The target was a DUF3006 domain-containing protein from Bacillales.

Target sequence: MNSNKYTLDRFEDGKAVFLSKEDESKQVLLDDKIVSDLSEGDIVKLHVDPEGKWAVQCKLEDETAERKKEVNDLIEKLKNK

Starting antibody Fv, with VH and VL each numbered sequentially: VH: QVQLQQPGTELVNPGASLKMSCKTSGYDFDDFVTHWVKQTPGQGLEWIGAILPLNGKTSYSQKFKGKATLTTDTSSSTAYMQLSSLTSEDSAVYYCARQDITPEMYWGQGTSVTVSS VL: QIVLTQSPSSLAVSVGEKVTLSCKSSQSLYESSFQSNSLAWYQQKSGRSPKLLLHWASIRASGVPDRFTGSGSGTDFTLTISSVKAEDLAVYYCQQQGTSPTTFGGGTKLEIK

Nothing was tested experimentally; all structures and effects on binding are model predictions.

## Variant 1

The first variant was VH D28→M/F32→P/I51→F. VH F32 had rested against target N4, VH I51 had only grazed target P50, and VH D28 had no persistent contact. Predicted binding was far weaker, and the model could not place the antibody reliably. Proline may have distorted CDR-H1, but no substitution was examined alone.

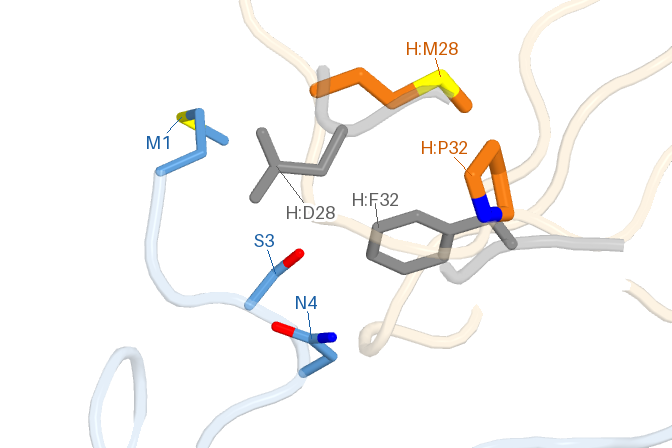
VH F32→P/D28→M overlaid on the earlier pose near target M1, S3 and N4, with old side chains gray, new ones orange and target residues blue. The close-ups each come from a single predicted structure, whose polar contacts are dashed; only those that persist from model to model count as bonds in the text.

## Variant 2

VH D31→W/L52→N was combined with VL S33→P. VH D31 had hydrogen-bonded to target N4 and Q57 and formed a salt bridge with K45. VH L52 had lain against target H47 and P50, while VL S33 brushed target L29. The variant scored far below the starting design and yielded no dependable pose. Removing both a charge pair and a nonpolar contact was plausibly costly, although the proline could also have contributed.

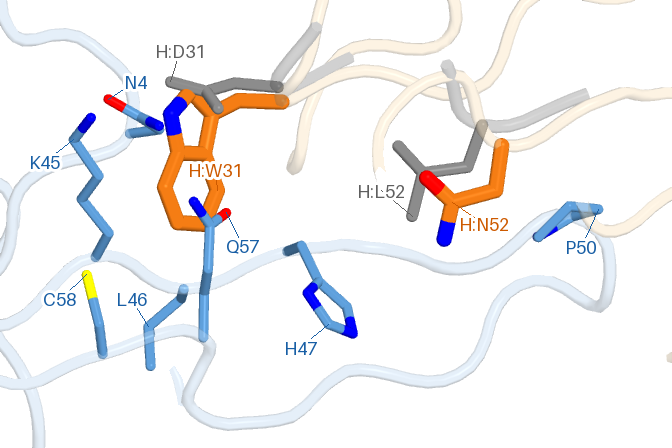
VH D31→W/L52→N overlaid on the earlier pose, with target N4, K45, H47, P50 and Q57.

## Variant 3

VH T102→D replaced a CDR-H3 threonine that leaned on target K26. The substitution was expected to enhance affinity, and this variant became the incumbent. The aspartate kept the contact and added a salt bridge to the lysine, the likely source of the gain. Elsewhere, VH K57 paired with target E51 and VL Q35 met target L29, while VH L52 lost its packing on target H47.

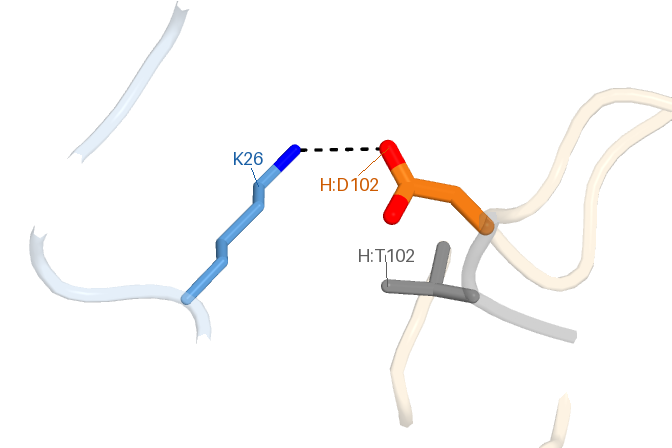
VH T102→D beside target K26.

## Variant 4

VL S33→F altered a CDR-L1 serine that, in the incumbent, hydrogen-bonded to the backbone of target L29 through both its own backbone and its hydroxyl. Predicted binding was weaker. The phenylalanine lay against target L30 and D31 instead, and both the hydrogen bonds and the VL Q35 contact with target L29 disappeared. The bulky ring probably disrupted the close backbone pairing.

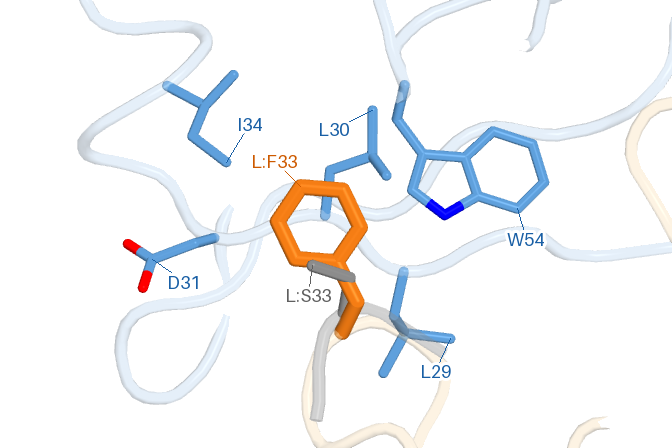
VL S33→F near target L29, L30 and D31, with the earlier binder overlaid on the new pose.

## Variant 5

VL S33→A removed only the hydroxyl from the same serine beside target L29. This variant scored below the incumbent. Alanine preserved the bond between the backbones but could not supply the side-chain hydrogen bond, which appeared to be useful in this background.

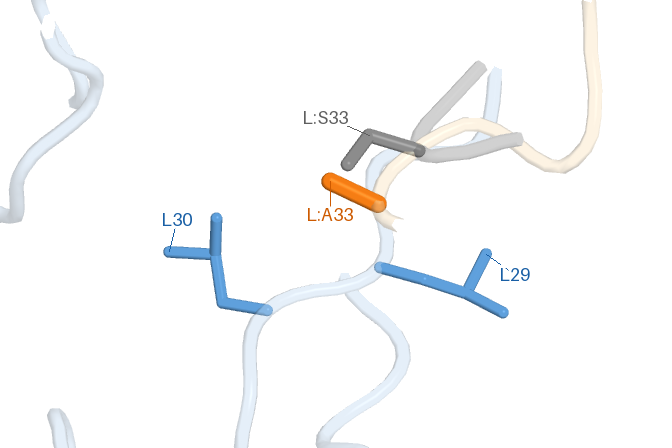
VL S33→A beside target L29 and L30.

## Variant 6

VL S32→E placed a negative charge where serine had made only glancing contact with target L29. Predicted affinity was essentially unchanged, and the incumbent was retained. The glutamate stayed equally peripheral, apparently without a partner for its charge.

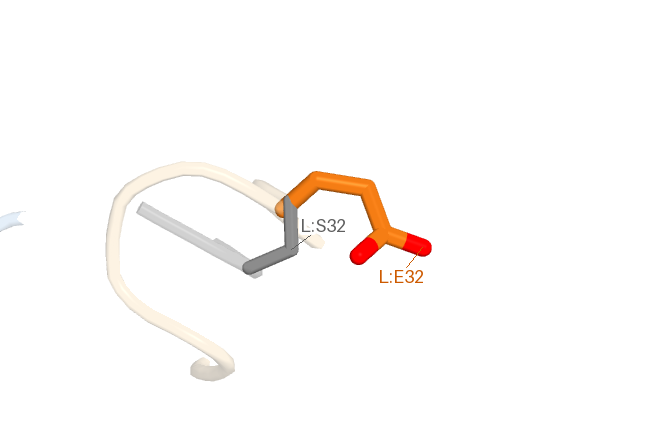
VL S32→E, with no target residue near enough to be shown.

## Variant 7

VH K57→R was paired with VL Q97→L/T99→R. The CDR-H2 lysine had formed salt bridges with target D49 and E51 and lain against P50 and E51; neither VL residue had a lasting contact. The variant scored about level with the incumbent and was not adopted. VH R57 engaged target D49 and P50 but not E51, the new VL side chains found no partners, and VL Q35 lost target L29. Offsetting effects could not be excluded.

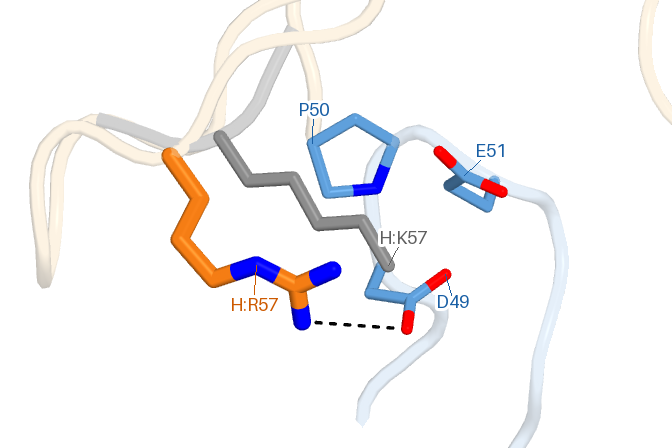
VH K57→R beside target D49, P50 and E51.

## Variant 8

In VH A50→W/S59→V/R98→L, the original alanine and serine had both packed against target P50, and the arginine had skimmed target S3. The combination was expected to reduce affinity sharply, and no reliable complex emerged. Tryptophan may have overfilled the space beside target P50, but its effect was not separated from the other substitutions.

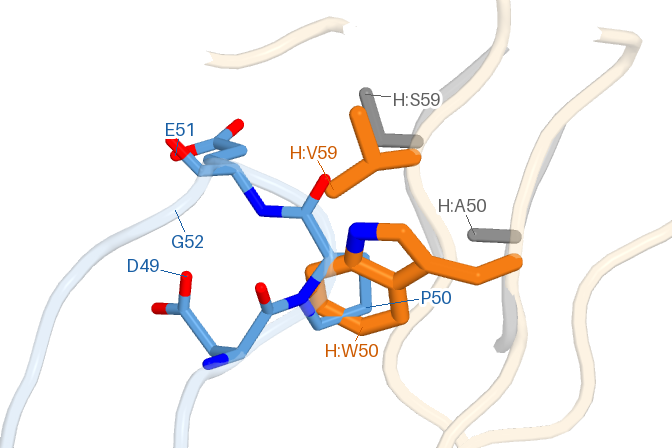
VH A50→W/S59→V overlaid on the earlier pose, with target D49, P50, E51 and G52.

## Variant 9

VL F34→V shrank a CDR-L1 side chain that had contacted target V28 and W54. The variant was predicted to bind more tightly and replaced the incumbent. Valine kept only the contact with target W54. VH L52 regained target H47, while VH K57 no longer lay against target E51. The smaller nonpolar group may have let the antibody seat better, although the contacts did not clearly explain the gain.

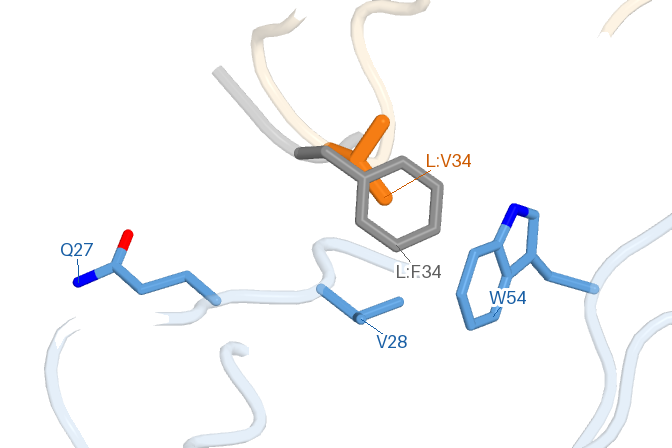
VL F34→V near target Q27, V28 and W54.

## Variant 10

VH K57→R was next made alone, at a lysine that now paired with target D49 and rested on P50. Predicted binding was weaker. Arginine nevertheless kept both interactions and added a salt bridge to target E51. The contacts left the decline unexplained, and showed that an extra charge pair need not improve a design.

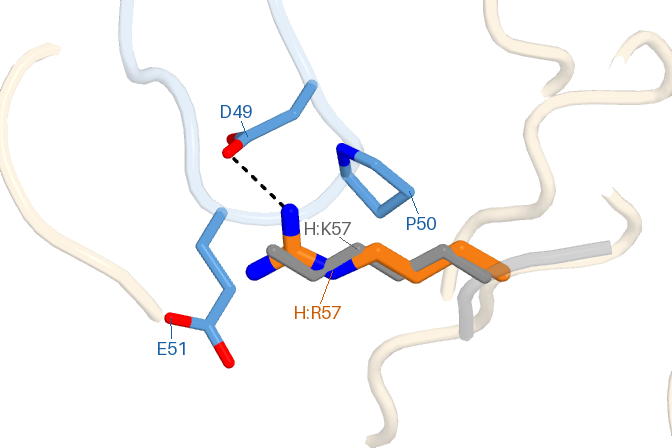
VH K57→R with target D49, P50 and E51.

## Variant 11

VH D31→S was combined with VL S33→A/T99→R. VH D31 had bonded to target N4 and K45, VL S33 now held target L29 through its backbone alone, and VL T99 had no steady partner. The variant was predicted to bind more weakly than the incumbent.

VH S31 hydrogen-bonded to target Q57 instead, VH D28 took over the salt bridge to target K45, and VH K57 again touched target E51. The VL contacts were unchanged. Loss of the aspartate was a plausible cause, but was not isolated.

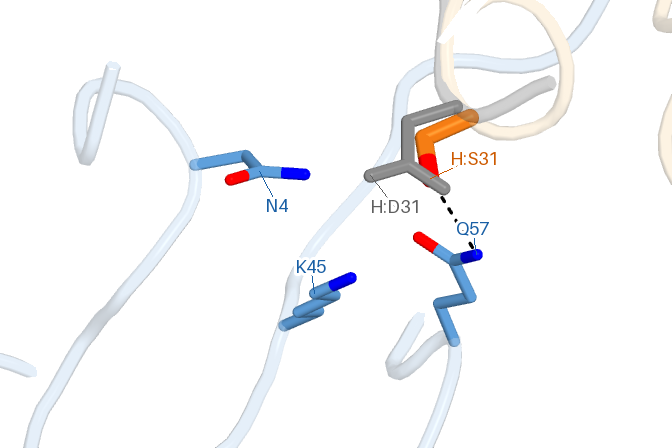
VH D31→S near target N4, K45 and Q57.

## Variant 12

VH V33→L was joined to VL S33→A/T102→F. VH V33 had packed against target D49 and P50, VL S33 had its backbone bond to target L29, and VL T102 in CDR-L3 had no stable contact. Predicted binding was stronger, and all three substitutions passed into the new incumbent.

VH L33 reached target V48 as well, VL F102 lay against target P50 and G52, and VL A33 kept the backbone bond. Target E51 gained hydrogen bonds to VH S59 and, backbone to backbone, to VL S100. VH D102 packed more closely on target K26, while VH A50 drew back from target P50. Fuller nonpolar coverage of this target turn probably helped, though no single substitution could be credited. Alanine may have been tolerated here because the serine hydroxyl was no longer bonded to the target.

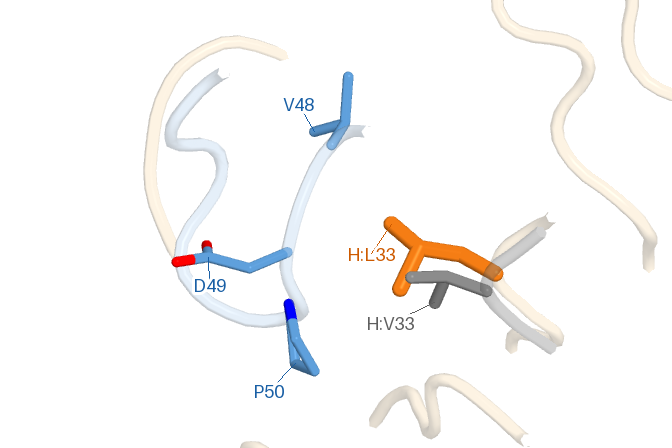
VH V33→L beside target V48, D49 and P50.

## Variant 13

VL V34→F/G98→Y/T99→S changed the valine resting on target W54, a glycine grazing target E51 and G52, and a threonine grazing E51. These substitutions were expected to reduce affinity. VL F34 recovered target V28, while VL Y98 and S99 remained marginal. The backbone bond from VL S100 to target E51 was lost, as was the packing of VH I101 and D102 on target S3 and K26, respectively. The result agreed with the earlier preference for VL V34, but the tyrosine could also have disturbed CDR-L3.

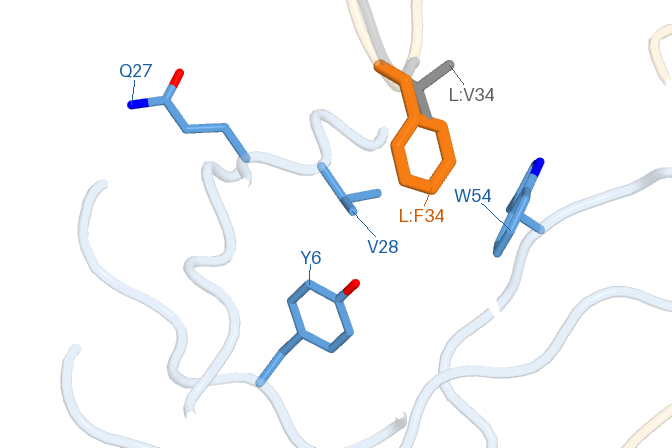
VL V34→F near target Y6, Q27, V28 and W54.

## Variant 14

VL S32→E was repeated in the current incumbent, where the serine still only brushed target L29. The two designs scored about the same, and serine was kept. Glutamate again added no interaction, consistent with a position at the rim of the interface.

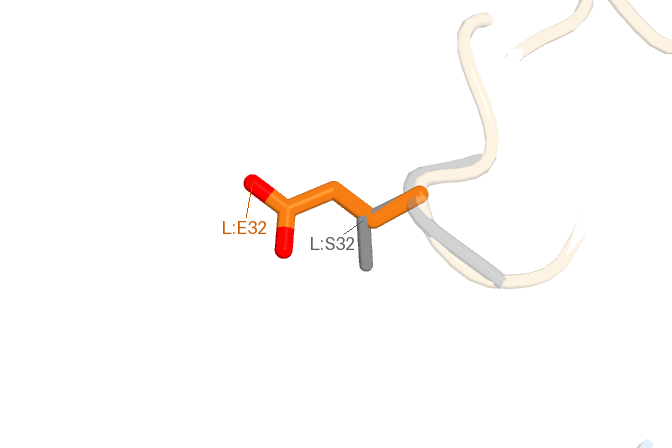
VL S32→E, with no target residue within drawing range.

## Variant 15

VL S100→M replaced the CDR-L3 serine that lay against target E51 and shared a backbone hydrogen bond with it. The variant was predicted to bind far more weakly. Methionine only skimmed target P50 and E51, and the backbone bond vanished. VH S59 also lost its bond to target E51, and VH I101 lost target S3 and L46, although VH D31 regained target Q57. The longer side chain probably prevented close approach to the turn, loosening contacts in both chains.

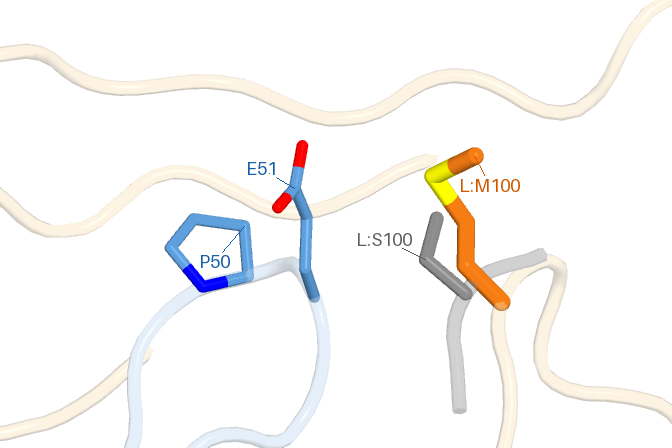
VL S100→M near target P50 and E51.

## Variant 16

VH D102→E lengthened the acidic residue that paired with target K26 and sat near the like charge of target E22. Predicted affinity hardly changed, so aspartate stayed. Glutamate preserved the packing and salt bridge without the close approach to target E22. Charge therefore seemed to matter more than length here.

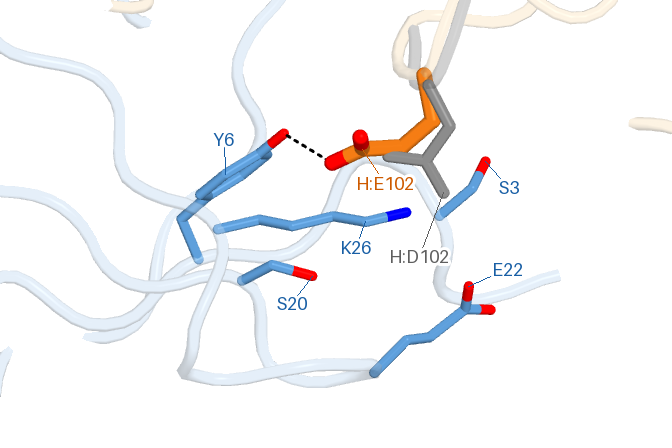
VH D102→E with target S3, Y6, S20, E22 and K26.

## Variant 17

VH A50→V enlarged a CDR-H2 residue that by now barely reached target P50. The variant scored on a par with the incumbent and was not kept. Valine packed against the proline, but VH K57 lost its own contact there, so the two effects may have cancelled.

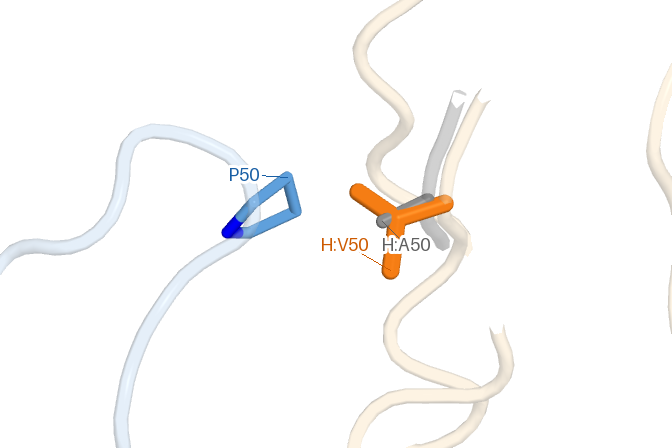
VH A50→V beside target P50.

## Final design and target preferences

Variant 12 was the best design overall, carrying VH V33→L/T102→D and VL S33→A/F34→V/T102→F. It scored far above the starting antibody, and its interface was modelled with confidence.

Final sequence: VH: QVQLQQPGTELVNPGASLKMSCKTSGYDFDDFLTHWVKQTPGQGLEWIGAILPLNGKTSYSQKFKGKATLTTDTSSSTAYMQLSSLTSEDSAVYYCARQDIDPEMYWGQGTSVTVSS VL: QIVLTQSPSSLAVSVGEKVTLSCKSSQSLYESAVQSNSLAWYQQKSGRSPKLLLHWASIRASGVPDRFTGSGSGTDFTLTISSVKAEDLAVYYCQQQGTSPFTFGGGTKLEIK

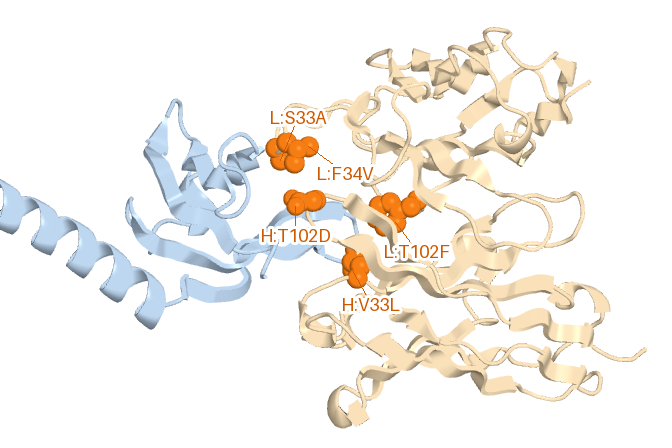
The final complex, with the target pale blue, the binder pale orange and side chains differing from the start as orange spheres.

The predictions favored nonpolar coverage of the target segment from H47 to G52, supplied by VH L33, VH L52 and VL F102, with VH I101 spanning target S3, N4, L46, H47 and W54. Their individual contributions were not resolved. Single substitutions supported an acidic residue at VH 102 opposite target K26, valine over phenylalanine at VL 34 against target W54, and lysine over arginine at VH 57. VH D31, paired with target N4 and K45, also appeared worth keeping, though it was only changed in combinations.

The model also favored small residues where the backbones met: serine at VL 100 beside target E51, and serine or, depending on background, alanine at VL 33 beside target L29. Bulky side chains at either position were predicted to weaken binding, as were the combinations placing proline in CDR-H1 or CDR-L1 or tryptophan at VH 31 or 50. Added charge at the peripheral VL 32 brought no predicted benefit.